Researcher: The target is UPF0102 protein RT761_00070, from Atribacterota.

Target sequence: MESTSKRIGQMGEEIASRIVTRRGKMKIIERNYRSRIGEIDIIARDRNTLVFIEVKTRAVLNAGFPEDSVTQYKQEKIRKVALYYLMSHGYNPNSIVFRFDVVSITFTGNDFAHPSIKYYKNAF

Starting minibinder sequence: DDDPRRNLTSKDLLHDFVEELAEERGVSVAAYRAELAGDEGLRRRVVREFFAAVILMDPSEDVVAEFAEELR

Co-folded model of the target and the binder:
């Protein structure tokens, strides 16, 4: 039996991947990339740009407190994992174009049919 | 800078899903939407497929009815 937090995270990742492909017209390269130093939720290609995407999913009691930012600690970690990914796959980090995006998905109360969804390009 | 993804709802995602289904069937989106508009049973089935595949939940009857009306 999966926890509520884990199930909500899975819902958010599926929603995010659909947005990335259908609305963003991006090609998903990998989901849930894991390394010894951390994880990246979605890695995609937007034409000639590699896009590293953090999916932030949460359930709140009411819609009055949306915090969409990724903490500085998490940003630094994602940057390190992205660098590791680039080097591990033969990219030169100094010559490849890449960016970091955030998808913020908020469910209010027990209403999982009507999430609030926001996409932040170049979020950090 | 004009990013159509910025502020989306699950109904926006339902419309994207309908476009995907039309592509899979090899018909125009307009033709498939016309078919949906005329067939309540089809609308309800598509809405249930959407929730199963995209939202990952089993929707209540009230939710199904709400989203099926979006496809009328």
């Amino acid at each position: 039996m999966e926890s509520t937090s884990k199930r909500i995270g899975q819902m958010g990742e599926e929603i995010a991947s659909r947005i990335v492909t259908r609305r963003g017209k991006m090609k998903i390269i990998e989901r849930n990339y894991r390394s010894r130093i951390g994880e990246i939720d979605i890695i995609a290609r937007d034409r000639n740009t590699l896009v590293f995407i953090e999916v932030k999913t949460r359930a709140v009691l009411n819609a009055g407190f949306p915090e969409d930012s990724v903490t500085q600690y998490k940003q630094e970690k994602i940057r390190k994992v992205a660098l590791y990914y680039l080097m591990s796959h033969g990219y030169n980090p100094n010559s490849i174009v890449f960016r970091f995006d955030v998808v913020s998905i908020t469910f209010t109360g027990n209403d999982f049919a009507h999430p609030s969804i926001k996409y932040y390009k170049n979020a950090f | 800078d004009d990013d159509p993804r910025r502020n989306l709802t699950s109904k926006d995602l339902l419309h994207d899903f309908v476009e995907e289904l039309a592509e899979e069937r090899g018909v125009s989106v307009a033709a498939y939407r016309a078919e949906l508009a005329g067939d309540e049973g089809l609308r309800r089935r598509v809405v249930r497929e959407f929730f199963a595949a995209v939202i990952l939940m089993d929707p209540s009857e009230d939710v199904v009815a709400e989203f099926a009306e979006e496809l009328r």

Modeller: All structures and binding outcomes here are computed predictions, not measurements.

Researcher: What does p.Asn7Gln do in the binder's strand?

Modeller: It is predicted to be neutral. Asn7 only grazes target Ile117 and Lys118, while the longer glutamine hydrogen-bonds to target Ser116 and rests against Lys118. These contacts bring no evident advantage, so the starting design stays.

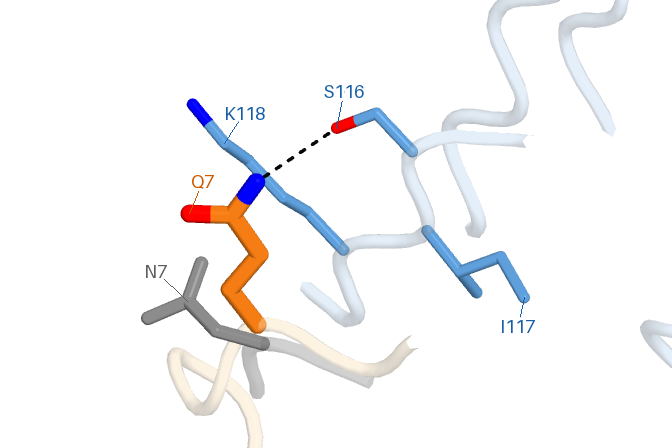
The p.Asn7Gln mutation, with the old side chain gray, the new one orange, and target Ser116, Ile117 and Lys118 blue. These views use one predicted model apiece and draw its polar contacts as dashes; a bond that most other predictions lack is treated as absent in the text.

Researcher: What about p.Asn7Ala with the loop mutation p.Leu56Glu?

Modeller: Predicted affinity decreases. Ala7 touches target Lys118. Leu56 lies against target Gln10, Met11 and Glu14, but glutamate keeps only Glu14 of these, bringing two negative charges together. A backbone hydrogen bond from binder Arg6 to target Tyr119 also disappears. Repulsion is a plausible cause, though neither mutation is tested alone.

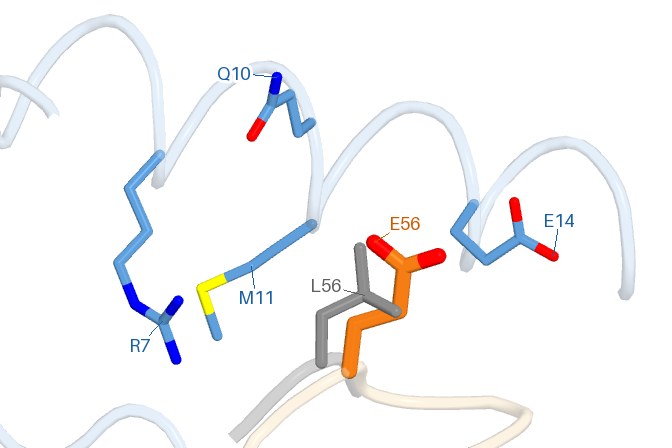
The p.Leu56Glu mutation with target Arg7, Gln10, Met11 and Glu14.

Researcher: And p.Val63Lys, in the binder's fourth helix?

Modeller: This candidate is expected to be a far weaker binder. Val63 makes a nonpolar contact with target Ala113, which a long, charged lysine may suit poorly. No reliable bound arrangement emerges, so the new contacts are unknown.

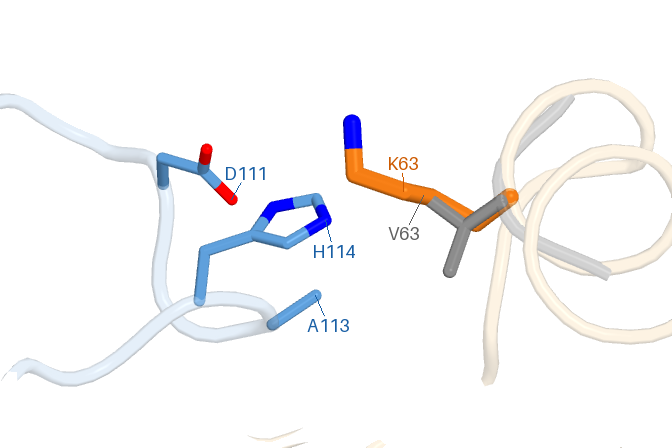
The p.Val63Lys mutation with target Asp111, Ala113 and His114.

Researcher: How does p.Val63Leu fare alongside p.Glu23Lys in the first helix?

Modeller: Predicted affinity decreases sharply. Binder Glu23 forms a salt bridge with target Arg22, whereas lysine finds no stable partner. Leu63 still meets target Ala113, but binder Ile55 loses target Ile15. The charge reversal, the larger side chain at 63, or both could be responsible.

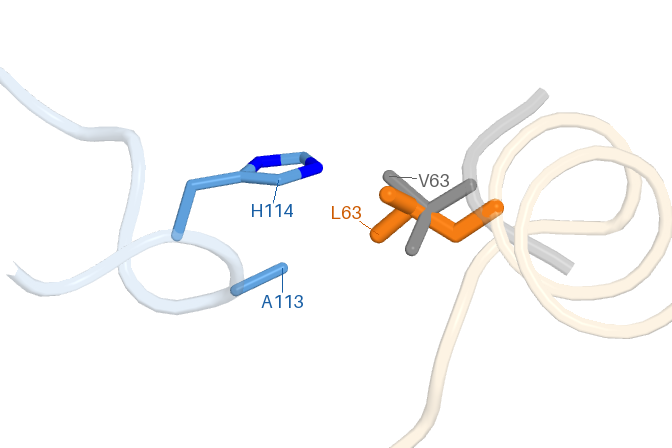
The p.Val63Leu mutation with target Ala113 and His114.

Researcher: What happens with p.Leu13Phe, also in the first helix?

Modeller: It is predicted to be strongly deleterious. Leu13 sits against a hydrophobic patch of target Ile15, Ile19 and Ile117. A rigid aromatic ring may not fit there, although the modelled complex is too uncertain to show this.

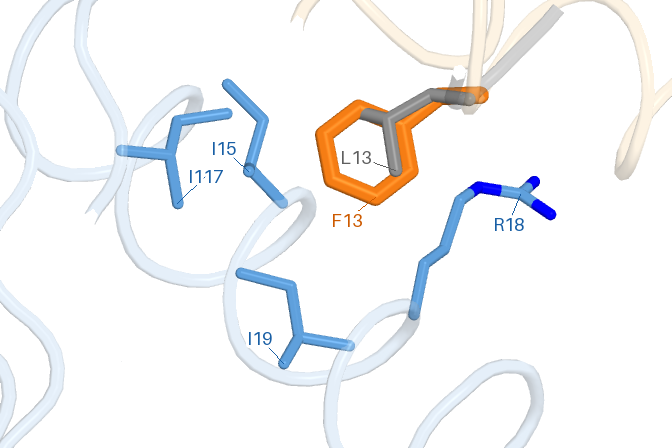
The p.Leu13Phe mutation with target Ile15, Arg18, Ile19 and Ile117.

Researcher: And p.Asn7Gln combined with p.Glu23Ser?

Modeller: Predicted affinity is essentially unchanged, and the starting design remains the best design so far. Gln7, like asparagine, only brushes target Ile117 and Lys118 here. Ser23 gives up the salt bridge to target Arg22, which suggests that this bridge is dispensable.

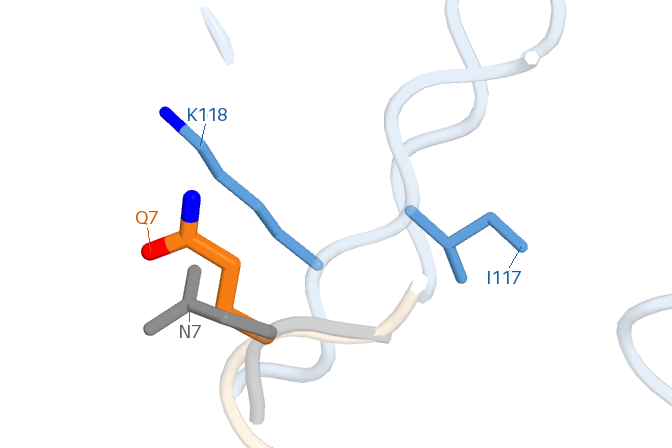
The p.Asn7Gln mutation with target Ile117 and Lys118.

Researcher: What does p.Ser10Gln do in the first helix?

Modeller: A much weaker binder is expected. Ser10 hydrogen-bonds to the backbone of target Ala113. With glutamine, the binder cannot be placed reliably, so it is only an inference that a longer polar side chain suits this spot poorly.

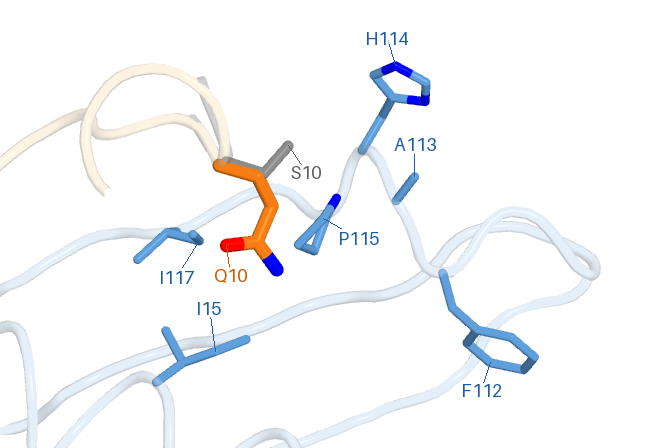
The p.Ser10Gln mutation with target Ile15, Phe112 to Pro115, and Ile117.

Researcher: And p.Ser10Leu at the same position?

Modeller: It is predicted to be beneficial, giving the best design so far. Leucine trades serine's hydrogen bond for contacts with target Ile15, Ala113 and Pro115. These neighbours are nonpolar, which could explain why leucine helps where the similarly sized glutamine does not. Binder Phe67 also shifts from target His114 to Ala113. Leu10 carries forward.

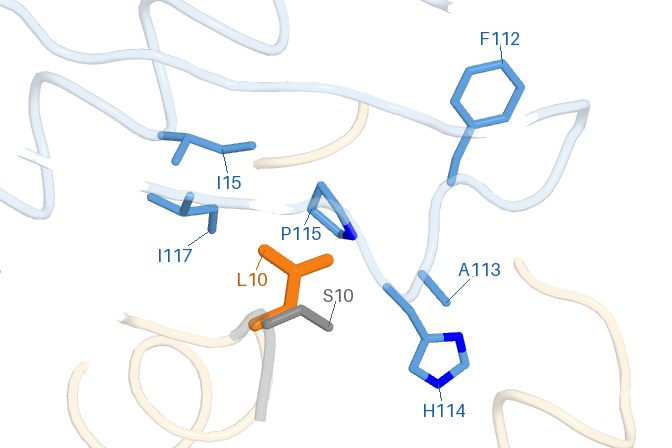
The p.Ser10Leu mutation with target Ile15, Phe112 to Pro115, and Ile117.

Researcher: What comes of adding p.Asp16Ser in the first helix and p.Ile55Leu in the loop?

Modeller: Predicted affinity decreases greatly. Asp16 lies against target Arg22 and Arg23 and forms a salt bridge with the latter, while uncharged serine hardly reaches either. Binder Asp12 also loses its backbone hydrogen bond to Arg23. Leu55 keeps isoleucine's contacts with target Met11 and Ile15, so losing the acid looks the likelier cause, but the effects are not separated.

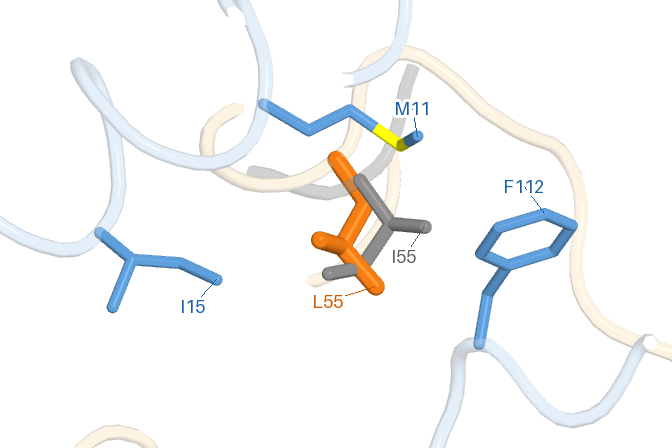
The p.Ile55Leu mutation with target Met11, Ile15 and Phe112.

Researcher: How about p.Val54Ile in the third helix?

Modeller: This candidate is expected to be a stronger binder and becomes the best design so far. Valine contacts target Arg18, whereas isoleucine, one carbon larger, meets target Ile15, plausibly a better hydrophobic match. Its neighbours adjust too: binder Ile55 gains target Gln10 and Glu14, and binder Leu56 exchanges target Gln10 for Phe112.

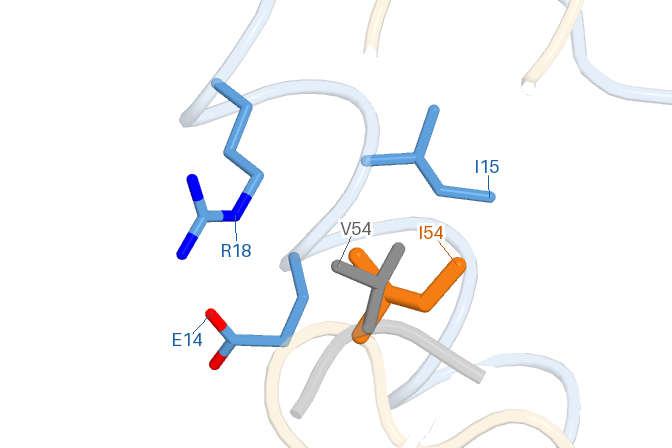
The p.Val54Ile mutation with target Glu14, Ile15 and Arg18.

Researcher: With Leu10 and Ile54 in place, what do p.Pro4Gln, just before the strand, and p.Leu8Trp, within it, do?

Modeller: The pair is predicted to be deleterious. Gln4 makes a backbone hydrogen bond with target Lys121, where proline has no steady partner. Trp8 keeps leucine's contact with target Ile19 and backbone bond to Ile117, and adds packing against target Arg23 and Ile117. However, binder Ile55 and Leu56 lose their newly gained contacts, so gains along the strand may come at the loop's expense.

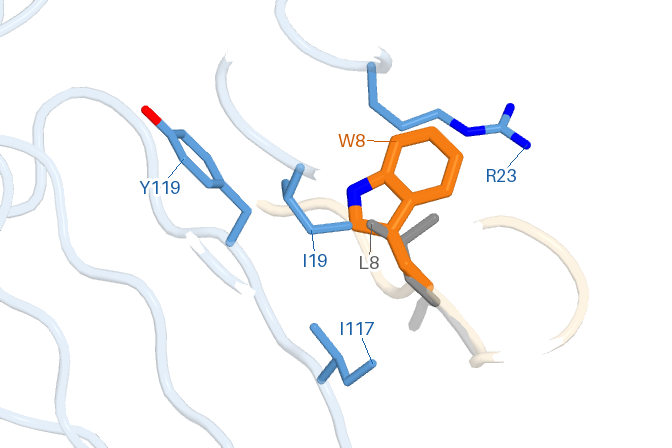
The p.Leu8Trp mutation with target Ile19, Arg23, Ile117 and Tyr119.

Researcher: And p.Leu8Phe together with p.Ile55Gly?

Modeller: Predicted affinity increases, and both join the best design so far. Phe8 extends leucine's packing from target Ile19 to Arg23 and Ile117, keeping the backbone bond. Gly55 gives up target Gln10 and Glu14 and only skims Met11. Binder Arg6 regains its backbone bond to target Tyr119, and binder Leu13 regains target Ile15. The ring may cover the patch better, or glycine may relax the loop, but neither can take sole credit.

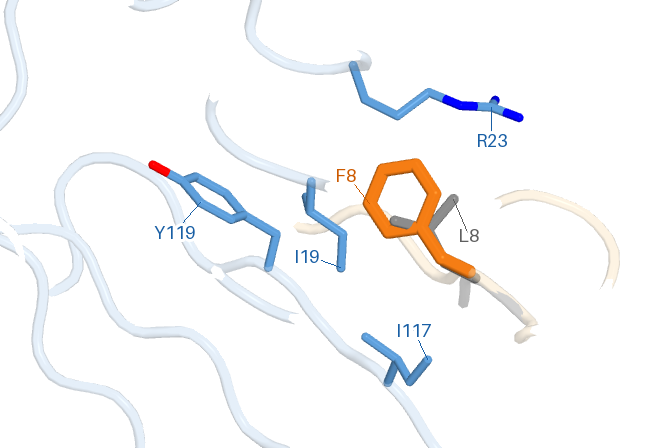
The p.Leu8Phe mutation with target Ile19, Arg23, Ile117 and Tyr119.

Researcher: What is the effect of p.Phe67Ile in the fourth helix?

Modeller: It is predicted to be highly deleterious. Phe67 now spans target Ala113 and His114, but isoleucine reaches only Ala113. Binder Leu56 and Val63 both lose Ala113 as well. The broad ring may help seat the binder against this target loop.

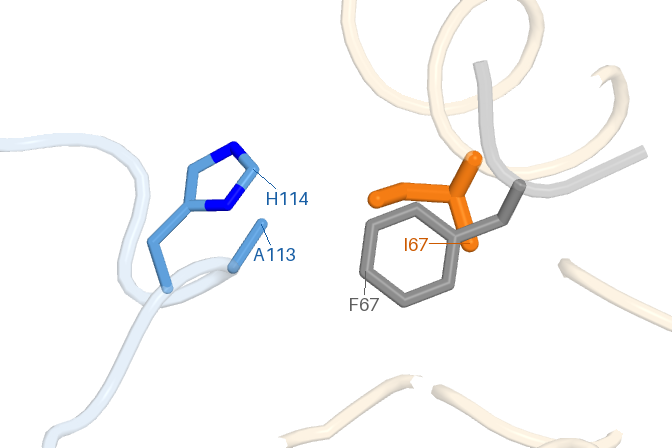
The p.Phe67Ile mutation with target Ala113 and His114.

Researcher: Back on the strand, how does p.Phe8Glu fare?

Modeller: The candidate is expected to be a weaker binder. Glutamate keeps the ring's partners and adds a salt bridge to target Arg23, but binder Asp12 loses its bond to that arginine and binder Leu13 loses target Ile15. The bridge may not repay the cost of putting a charge beside two target isoleucines.

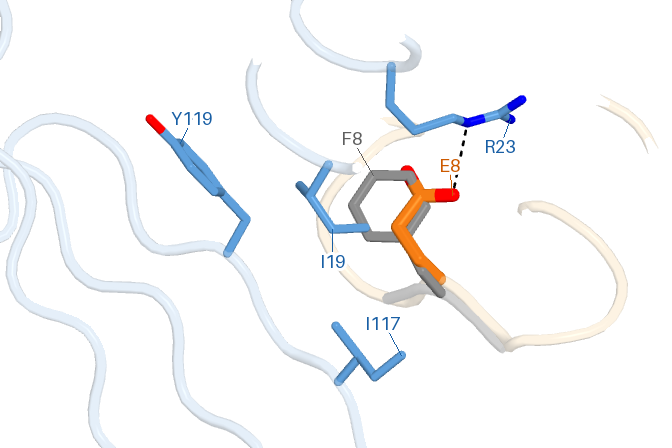
The p.Phe8Glu mutation with target Ile19, Arg23, Ile117 and Tyr119.

Researcher: What about the nearby charge reversal p.Arg6Asp?

Modeller: It is predicted to be neutral and is not kept. Both residues bond to target Tyr119 backbone to backbone, which may be why the side chain's charge matters little. Binder Ile54 loses its contact with target Ile15 at no apparent cost.

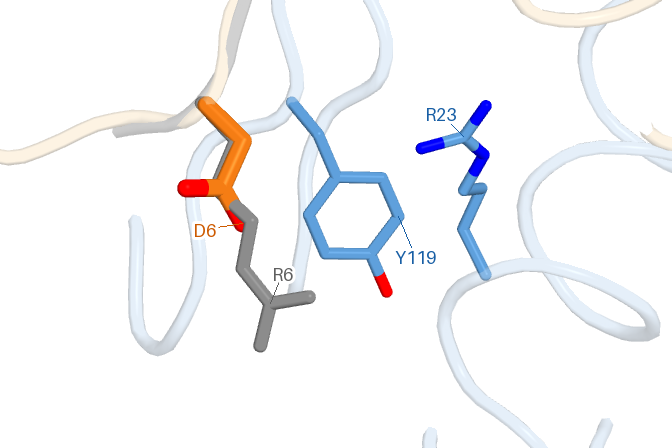
The p.Arg6Asp mutation with target Arg23 and Tyr119.

Researcher: And p.Asn7Val next to it?

Modeller: Predicted affinity stays about level, so Asn7 remains. Valine generally suits strands, but like asparagine it makes only glancing contact with target Ile117 and Lys118. Binder Ile54 again parts from target Ile15, so that contact alone may not explain the predicted benefit of isoleucine.

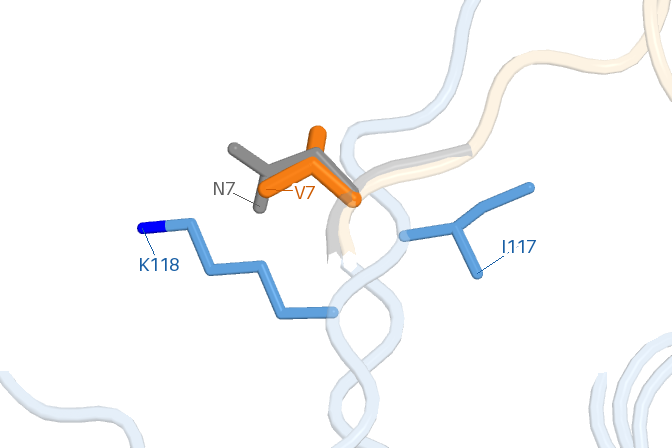
The p.Asn7Val mutation with target Ile117 and Lys118.

Researcher: What does p.Ile54Met do?

Modeller: Predicted affinity decreases. Methionine retains target Ile15 and also reaches Arg18, while target Ala113 gains binder Phe51 and loses binder Leu56. These contacts do not clearly explain the result, though a flexible side chain may cost more to hold in place than a branched one.

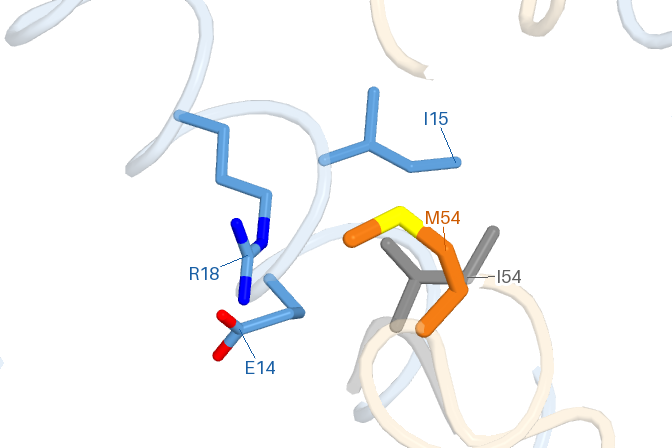
The p.Ile54Met mutation with target Glu14, Ile15 and Arg18.

Researcher: And p.Leu13Met in the first helix?

Modeller: That mutation is predicted to be deleterious. Leu13 nestles against target Ile15 and Ile19, while methionine keeps Ile15 but swaps Ile19 for Arg18. Since phenylalanine also fares poorly here, the site seems to prefer leucine's shape as well as its hydrophobicity.

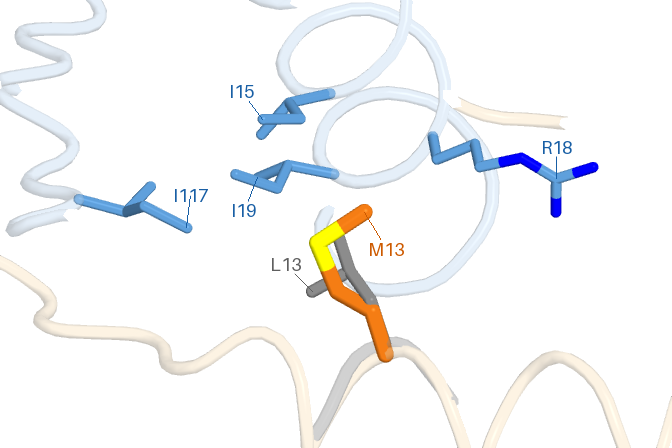
The p.Leu13Met mutation with target Ile15, Arg18, Ile19 and Ile117.

Researcher: Which design is best overall?

Modeller: The one carrying p.Leu8Phe, p.Ser10Leu, p.Val54Ile and p.Ile55Gly. It is expected to be a far stronger binder than the starting design, and its interface is predicted with confidence.

Final sequence: DDDPRRNFTLKDLLHDFVEELAEERGVSVAAYRAELAGDEGLRRRVVREFFAAIGLMDPSEDVVAEFAEELR

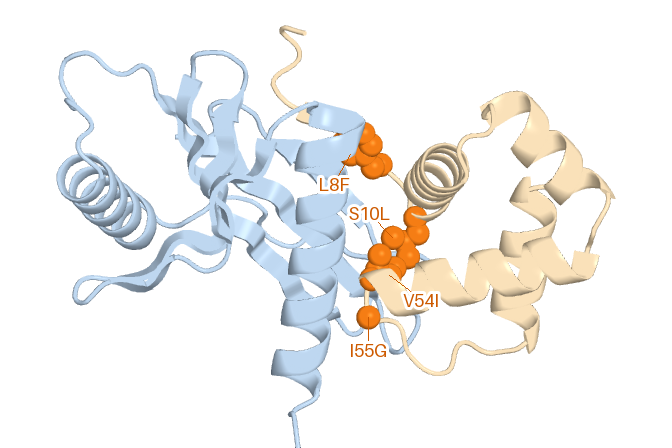
The whole final complex, with the target pale blue, the binder pale orange, and side chains that differ from the start as orange spheres.

Researcher: What does this target want from a binder?

Modeller: The predictions favor well-fitted hydrophobic side chains around target Ile15, Ile19, Pro115 and Ile117: leucine at binder positions 10 and 13, isoleucine at 54, and phenylalanine at 8, whose advantage over leucine appears only alongside Gly55. At the target loop bearing Ala113 and His114, they favor keeping the binder's aromatic Phe67 and small, nonpolar Val63, with Leu56 nearby.

They also favor keeping acids opposite the target's arginines. Binder Asp16 pairs with target Arg23 and binder Glu20 with target Arg18 and Arg22, though neither acid's contribution is isolated. The binder's strand pairs with target Ile117 and Tyr119 through its backbone, and tolerates the side chains tried singly at 6 and 7.

The predictions argue against glutamate at binder position 8, glutamine at 10, phenylalanine or methionine at 13, methionine at 54, lysine at 63, isoleucine at 67, and probably an acid at 56 facing target Glu14. An added contact needs weighing against what the rest of the interface loses.